# Mutating a minibinder against a bacterial biotin ligase

The surface this binder covers has an exposed strand edge ending in a small loop, a helical patch beside it, and a neighboring group of strands and loops bearing several arginines. It belongs to biotin--[biotin carboxyl-carrier protein] ligase from an Anaerolineae bacterium. The 94-residue minibinder pairs a short strand with that edge and reaches the rest mainly through its first and fourth helices. All structures and binding effects described here are computed, not measured.

Target sequence: MATKAVRPDGAGDALSAEAIRAGLDTRFVGRKLVYLPETGSTNAEARRLAQAGAPEGALVIADYQTAGRGRLDRRWLAPPGSSLLLSLIFRPALAPHQAQRLTMICGLALLEAVEAETGLRLGLKWPNDALIGGRKVAGILTELSLRGAAVDYAVVGMGLNVNLDPARLPGDLLAPATSLSHELGRPVDRLSLLWAFLRAVERRYLALQAGRSPQAEWARHLVTLGQPVTVSAGGATFGGLAEGVDADGALLVRREDGRVQRVLAGDVTLRTAWSKR

Starting binder sequence: SDEYALAVAFAAKNEDRIKELLQVMDPGAIELVDELLKTPRSESQRAKAVMSELSERISNGLKGVKISLKDYALLESLKAYMAQAIAQFDAEEA

A model of the two together, with the target as the first chain:
Amino acid sequence: MATKAVRPDGAGDALSAEAIRAGLDTRFVGRKLVYLPETGSTNAEARRLAQAGAPEGALVIADYQTAGRGRLDRRWLAPPGSSLLLSLIFRPALAPHQAQRLTMICGLALLEAVEAETGLRLGLKWPNDALIGGRKVAGILTELSLRGAAVDYAVVGMGLNVNLDPARLPGDLLAPATSLSHELGRPVDRLSLLWAFLRAVERRYLALQAGRSPQAEWARHLVTLGQPVTVSAGGATFGGLAEGVDADGALLVRREDGRVQRVLAGDVTLRTAWSKR
Amino acid sequence: SDEYALAVAFAAKNEDRIKELLQVMDPGAIELVDELLKTPRSESQRAKAVMSELSERISNGLKGVKISLKDYALLESLKAYMAQAIAQFDAEEA
């Protein structure tokens, strides 16, 4: 990372609609922009915009997302100024069973942007997490609105831990977490990272709409593959080897009896050094 | 190796969320969830009938719905577990 933008307050970057727009060089991603200093959920705001007719590429981004404001007594895991908390609206020509491809391109765009801006190499944990050294640094949440059997719009939300101190996170987190600045040993410019991310998303979304599936590239970045895993699917758990993913992004787990279980939803625990506690 | 037990366990663990989704999509299918949870493995023909109808109702209810990808995958997973259970029952009958 050689370049950073000057920020007015000297404590790090400051997000604003004006600052975000100043560095945009995309054709459509991020051009319809809603900046919120604070919100209960960027996905909820993006759904409202999509229902009101907002075009694909519309971006909702917040500096702070309150867990206690809306529905849940969830503590603020992303202190103000510490993270990228955003949602993008897409109107893809995809069948619903292909919708994981939106999660895939946003995950790949994240990996690309982070490496370009910081040199850090992230891995992906099936189905929607990004990790550094086994610790979660980002999560992606995709929501669909269907019209008949087709996707009308999709909202892809992303939370990325940029400049937070993981030692100050609640000690009762289910999985270990980290941040880019913690792993790098210095602050990361959120605006530069955001612009790199939006460029990568746009390029990858256009490729997807041109018929190029991200699945093979996405699979190569899954740290889950080749690992013994424990799958928690409802009330039952089973172990096996995570052998691959299918064309739609479902995890293929070879059980001890040799049968391959296709897992569409559930929690997966890696049985690596990080999972041996 | 008991695919019916897995399907029932999945439905039971996610019962509240499945019923919330069905309340919007197809409220009449909620009783099929209850029926699935009550039907013992020994009543395999009844279990297959319930699972087949519930799967069809979920598929129809997903048309035109607003749903998170997580909830969509949840309902598709239930259908997949039920399909595996049906296949196991069919193989046992052969």
């Amino acid at each position: 990372m050689a370049t950073k933008a000057v920020r007015p307050d000297g404590a790090g970057d400051a997000l604003s609609a004006e600052a975000i727009r100043a560095g945009l060089d995309t054709r459509f991603v991020g051009r319809k922009l809603v900046y919120l200093p604070e919100t209960g959920s960027t996905n909820a705001e993006a759904r409202r915009l999509a229902q009101a007719g907002a075009p694909e590429g519309a971006l909702v981004i917040a500096d702070y997302q309150t867990a206690g404001r809306g529905r849940l007594d969830r503590r603020w895991l992303a202190p103000p100024g510490s993270s990228l908390l955003l949602s993008l609206i897409f109107r893809p020509a995809l069948a619903p069973h292909q919708a994981q491809r939106l999660t895939m391109i946003c995950g790949l765009a994240l990996l690309e942007a982070v490496e370009a801006e910081t040199g850090l190499r992230l891995g992906l944990k099936w189905p929607n997490d990004a990790l550094i050294g086994g610790r979660k640094v980002a999560g992606i949440l995709t929501e669909l609105s269907l019209r008949g059997a087709a996707v009308d719009y999709a909202v892809v939300g992303m939370g990325l831990n940029v400049n937070l101190d993981p030692a100050r996170l609640p000690g009762d987190l289910l999985a270990p977490a980290t941040s880019l600045s913690h792993e790098l040993g210095r602050p990361v410019d959120r605006l530069s990272l955001l612009w790199a991310f939006l460029r990568a998303v746009e390029r990858r979304y256009l490729a997807l709409q041109a018929g190029r599936s991200p699945q093979a590239e996405w699979a190569r970045h899954l740290v889950t593959l080749g690992q013994p895993v424990t799958v928690s699917a409802g009330g039952a758990t089973f172990g096996g080897l995570a052998e691959g993913v299918d064309a739609d992004g479902a995890l293929l787990v070879r059980r001890e009896d040799g049968r391959v279980q296709r897992v569409l939803a559930g929690d997966v625990t890696l049985r690596t050094a990080w999972s041996k506690r | 190796s008991d695919e019916y037990a897995l399907a029932v366990a999945f439905a039971a663990k996610n019962e509240d969320r499945i019923k919330e989704l069905l309340q919007v999509m197809d409220p009449g299918a909620i009783e099929l969830v209850d029926e699935l949870l009550k039907t013992p493995r020994s009543e395999s023909q009844r279990a297959k009938a319930v699972m087949s109808e519930l799967s069809e109702r979920i598929s129809n209810g997903l048309k035109g719905v607003k749903i998170s990808l997580k909830d969509y995958a949840l309902l598709e997973s239930l259908k997949a577990y039920m399909a595996q259970a049906i296949a196991q029952f069919d193989a046992e009958e052969a």

Each variant is made from, and compared with, the best design so far. Mutations always refer to the binder.

## p.Ala73Asn

With p.Ala73Asn, in the fourth helix, computed binding goes up sharply. The alanine rests against target Ala265, whereas the asparagine lies against Leu264 in the same loop. The longer side chain may fit this loop better, although no new hydrogen bond appears to explain so large a gain. The mutation is carried forward.

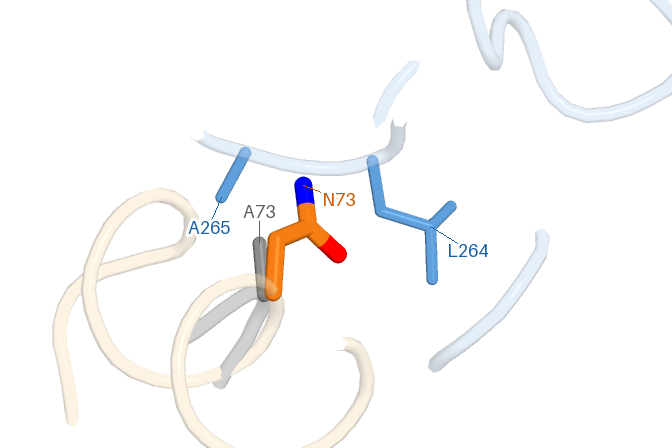
The p.Ala73Asn site, with the old side chain in gray, the new one in orange, and target Leu264 and Ala265 in blue. Throughout, dashed lines are the polar contacts of just the one model drawn; the text follows the consensus of the predictions, so the two can differ.

## p.Asn73Ile

At the same position, p.Asn73Ile is predicted to be severely damaging. Asparagine meets target Leu264, but with isoleucine the binder has no reliable placement. A hydrophobic residue might seem a natural partner for leucine, yet isoleucine branches at its beta carbon, and bulk so near the backbone may crowd the target loop. Asn73 stays.

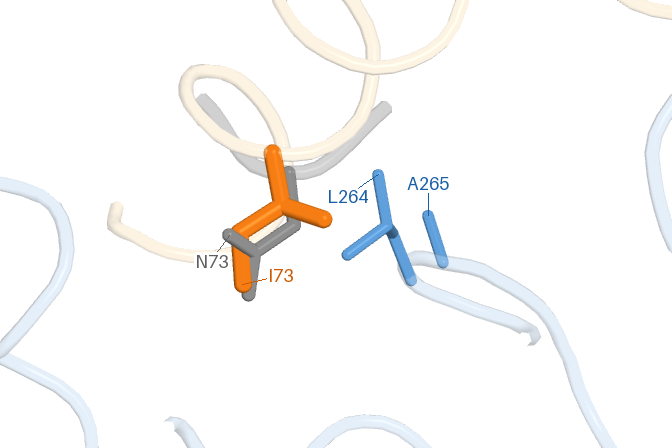
Mutation p.Asn73Ile beside target Leu264 and Ala265.

## p.Lys63Gln

Predicted binding is essentially unchanged by p.Lys63Gln, at the end of the third helix. Lysine contacts target Gly148; glutamine keeps that contact, reaches Ala149 and hydrogen bonds to its backbone. The new bond may only repay the cost of displacing water, and the mutation is not kept.

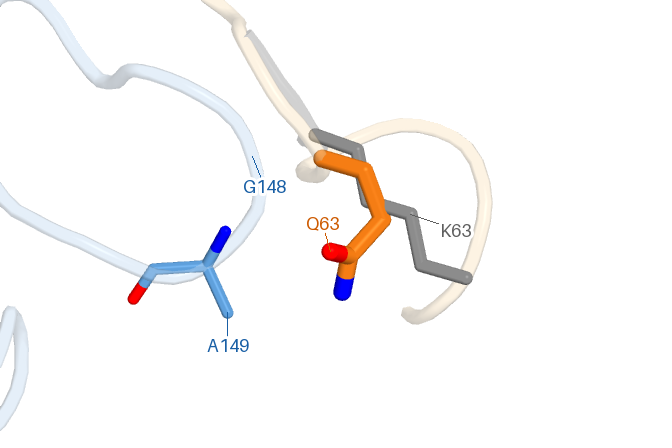
Mutation p.Lys63Gln with target Gly148 and Ala149.

## p.Leu62Ile

One residue earlier, p.Leu62Ile is predicted to be tolerated, without benefit. Leucine grazes target Leu146 and Gly148, while isoleucine brushes only Leu146. Binder Val65 also loses its packing against that leucine, apparently at little net cost. The binder retains Leu62.

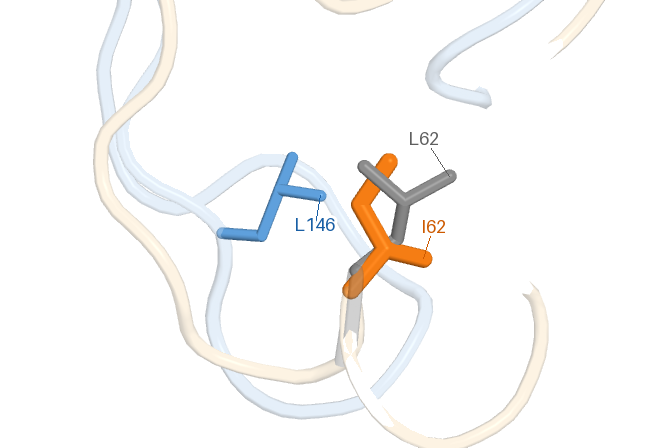
Mutation p.Leu62Ile near target Leu146.

## p.Gln84Tyr

The modelled interface deteriorates with p.Gln84Tyr, in the fourth helix. The original glutamine hydrogen bonds to target Gln261, whereas tyrosine simply leans on it. Two amides make good donor and acceptor partners, and contact with a ring probably does not replace that pairing. Gln84 remains in the binder.

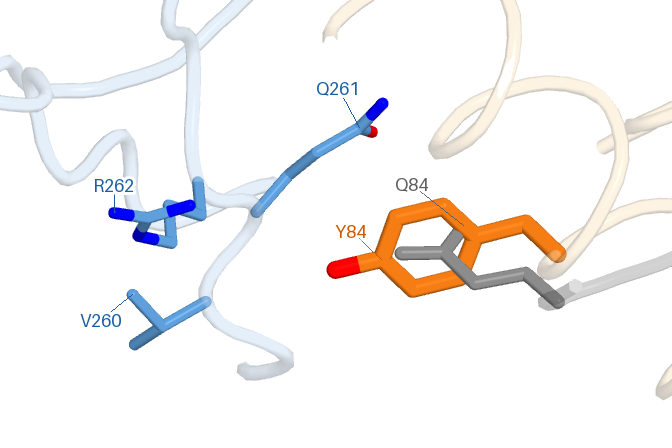
Mutation p.Gln84Tyr alongside target Val260, Gln261 and Arg262.

## p.Gly64Phe and p.Lys66Leu

Together, the strand mutations p.Gly64Phe and p.Lys66Leu are expected to hurt badly. Beforehand, the glycine makes a backbone hydrogen bond with target Gly148 and the lysine lies against target Ser145; afterward, the complex cannot be modelled with confidence. A bulky ring might disturb strand pairing, or leucine might suit its polar surroundings poorly. The effects cannot be separated, and both mutations are dropped.

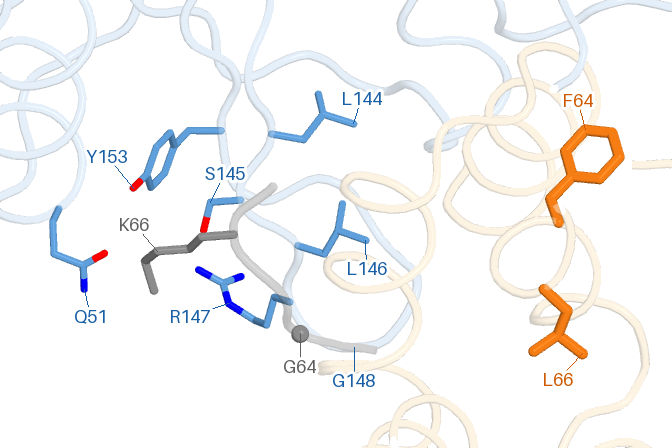
Mutations p.Gly64Phe and p.Lys66Leu laid onto the earlier design's pose, with target Gln51, Leu144 through Gly148, and Tyr153.

## p.Glu3Phe

In the first helix, p.Glu3Phe leaves computed binding about level. Glutamate forms a salt bridge with target Arg259, and phenylalanine finds no lasting partner, while binder Lys13 gains a contact with target Gly235. The salt bridge may contribute little, as is common for ion pairs exposed to water, or the new contact may offset its loss. Glu3 is retained.

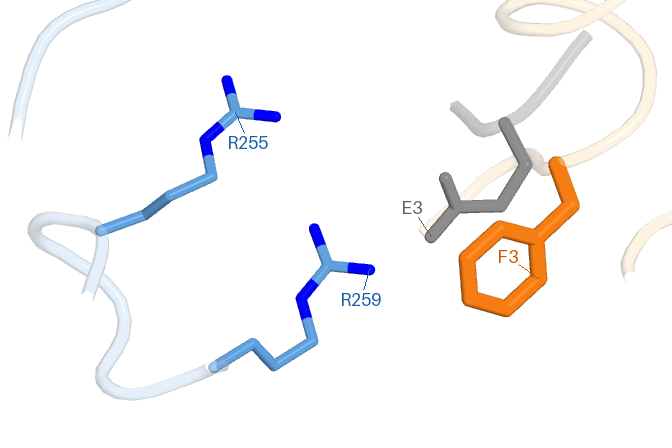
Mutation p.Glu3Phe with target Arg255 and Arg259.

## p.Glu3Lys and p.Asn73Thr

Predicted binding is greatly reduced when p.Glu3Lys accompanies p.Asn73Thr. Lysine gives up the salt bridge to target Arg259 and could be repelled by the nearby arginines. Threonine touches target Ala265 as well as Leu264, but shares the beta branching of isoleucine, which fares poorly here. Charge, shape or both could be responsible, and neither mutation is kept.

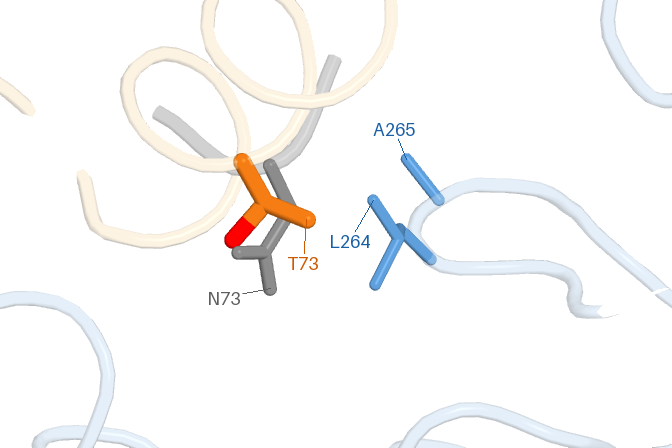
Mutation p.Asn73Thr next to target Leu264 and Ala265.

## p.Lys63Arg and p.Leu69Ile

Combining p.Lys63Arg with p.Leu69Ile sends computed binding far down. No dependable binding arrangement emerges. In the best design so far, Leu69 at the start of the fourth helix nestles against target Ala99, Gln100 and Thr142, and shares a backbone hydrogen bond with Thr142. Moving its branch point could spoil that fit, although arginine replacing the lysine beside target Gly148 may also matter. Both mutations are discarded.

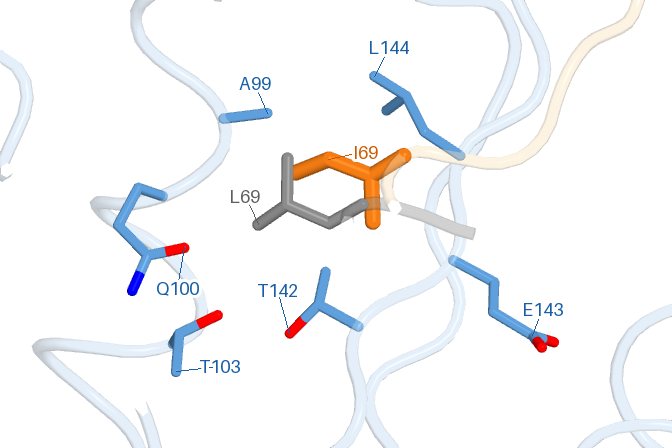
Mutation p.Leu69Ile among target Ala99, Gln100, Thr103 and Thr142 through Leu144.

## p.Val65Tyr

In the binder's strand, p.Val65Tyr is predicted to be highly damaging. Valine both pairs with the backbone of target Leu146 and sits against that residue, while the tyrosine variant cannot be placed reliably. Valine is compact and favors strands, and a large phenol ring plausibly lacks room here. Val65 stays.

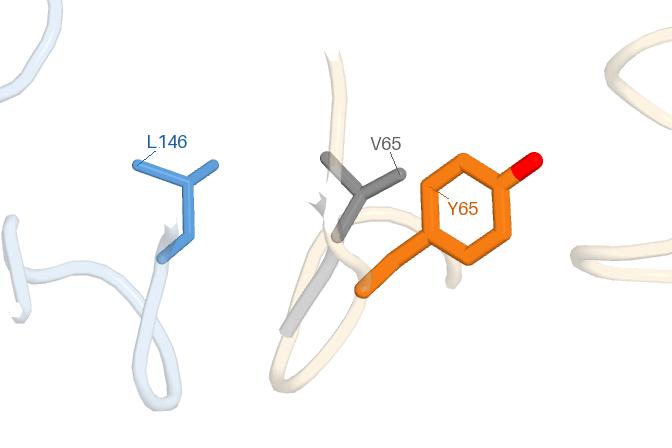
Mutation p.Val65Tyr beside target Leu146.

## p.Gly64Val and p.Tyr72Trp

With p.Gly64Val and p.Tyr72Trp, the modelled interface deteriorates markedly. In the fourth helix, tryptophan keeps the tyrosine's contact with target Pro96 and adds His97 and Leu146. Binder Ile67, Leu69 and Tyr81 gain contacts too.

However, binder positions 63 and 64 both let go of target Gly148, and binder Val65 loses its backbone bond and packing with target Leu146. This suggests that extra packing cannot make up for a partly unzipped strand, whichever mutation causes it. Neither is carried forward.

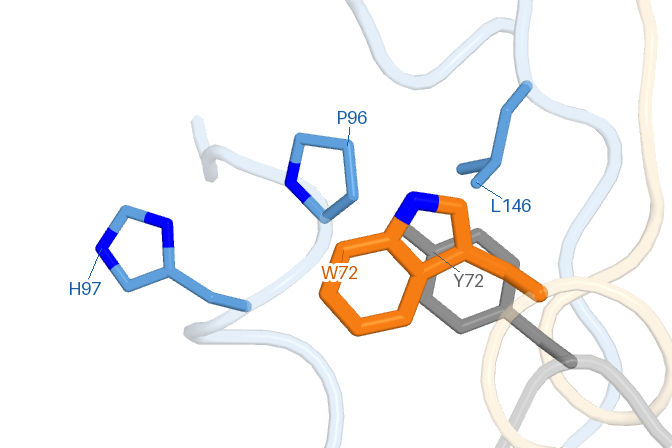
Mutation p.Tyr72Trp with target Pro96, His97 and Leu146.

## p.Gly64Asp

On its own, p.Gly64Asp is expected to help a great deal. Glycine offers only a backbone bond to target Gly148. Aspartate also hydrogen bonds to that backbone and settles against target Arg147. Binder Lys63 trades its packing on Gly148 for backbone bonds with target Gly148 and Ala149, and binder Tyr72 reaches target Leu146.

Better pairing at the end of the strand is a likely reason. A negative charge near arginine may contribute, though no salt bridge is seen. This variant becomes the best design so far.

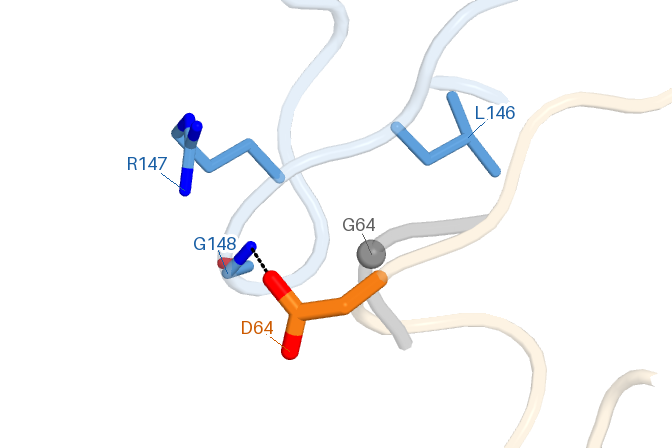
Mutation p.Gly64Asp alongside target Leu146, Arg147 and Gly148.

## p.Asn14Leu and p.Tyr72Glu

Computed binding drops steeply with p.Asn14Leu plus p.Tyr72Glu. The binder's position on the target becomes uncertain. Its Asn14, in the first helix, only skims target Gly234, whereas its Tyr72 lies against target Pro96 and Leu146. Putting a charge on that nonpolar patch is the likelier problem, but neither mutation is tested alone. Both are left out.

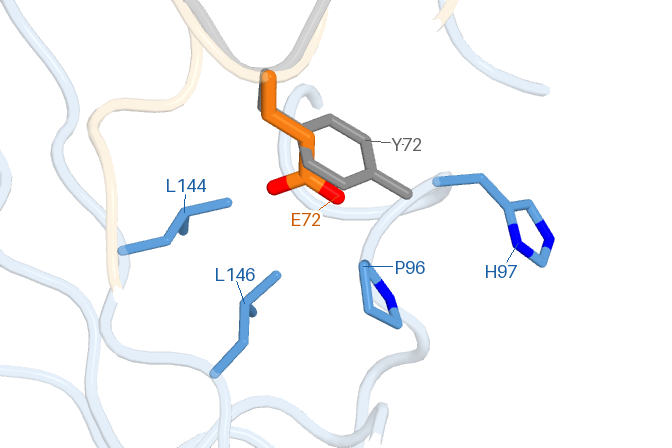
Mutation p.Tyr72Glu laid onto the earlier design's pose, with target Pro96, His97, Leu144 and Leu146.

## p.Ala9Gly and p.Ala80Leu

Pairing p.Ala9Gly with p.Ala80Leu improves the modelled interface. Neither alanine has a consistent target contact. Glycine, in the first helix, lightly meets target Ala233, Gly234 and Gly235, while leucine, in the fourth, rests on target Arg262. Leucine may use the nonpolar stem of the arginine, and glycine may allow a closer approach to the loop. The gain belongs to the pair, and both are kept.

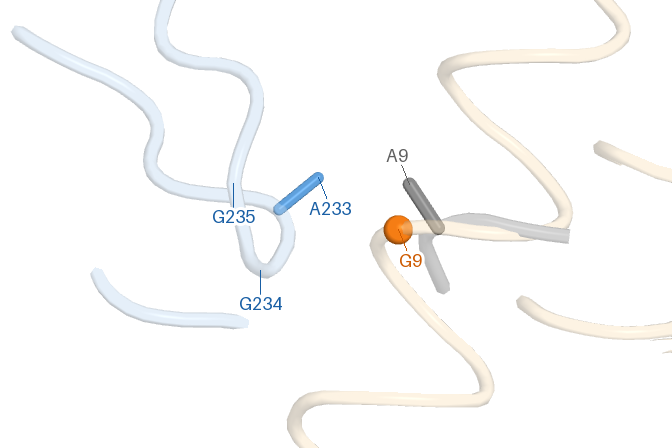
Mutation p.Ala9Gly near target Ala233, Gly234 and Gly235.

## The resulting design

The best design overall carries p.Ala9Gly, p.Gly64Asp, p.Ala73Asn and p.Ala80Leu. Its predicted binding is greatly improved over the start, and its interface is modelled with confidence.

Final binder sequence: SDEYALAVGFAAKNEDRIKELLQVMDPGAIELVDELLKTPRSESQRAKAVMSELSERISNGLKDVKISLKDYNLLESLKLYMAQAIAQFDAEEA

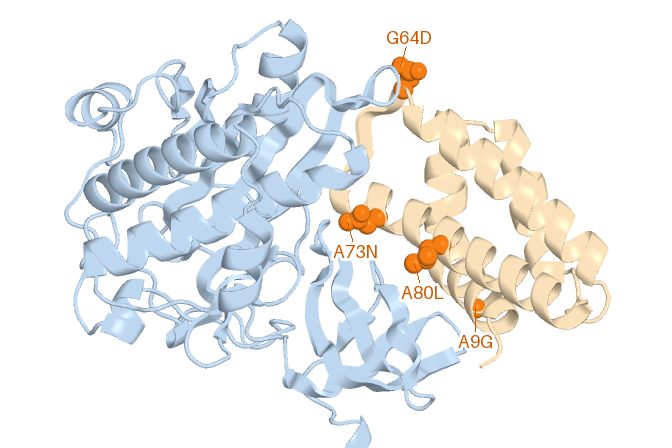
The whole final complex, with the target in pale blue, the binder in pale orange, and side chains that differ from the start as orange spheres.

## What this target wants from a binder

The predictions favor backbone pairing from binder positions 63 to 69 along target Thr142 to Ala149. Within that stretch they prefer aspartate at 64 beside target Arg147 and compact valine at 65 against target Leu146, with leucine retained at 69 against the helical patch.

On the fourth helix, the favored design has tyrosine at 72 over a nonpolar patch, asparagine at 73 against target Leu264, and a hydrogen-bonding glutamine at 84. Leucine at 80 is favored together with glycine at 9. Positions 3, 62 and 63 each tolerate the single substitution tried.

The predictions argue against aromatic bulk at 65, isoleucine at 73 and trading the hydrogen bond at 84 for a ring. Less certainly, since the evidence comes from paired mutations, they discourage hydrophobic side chains at 64, isoleucine at 69, a negative charge at 72, threonine at 73, and extra packing that comes at the expense of strand pairing.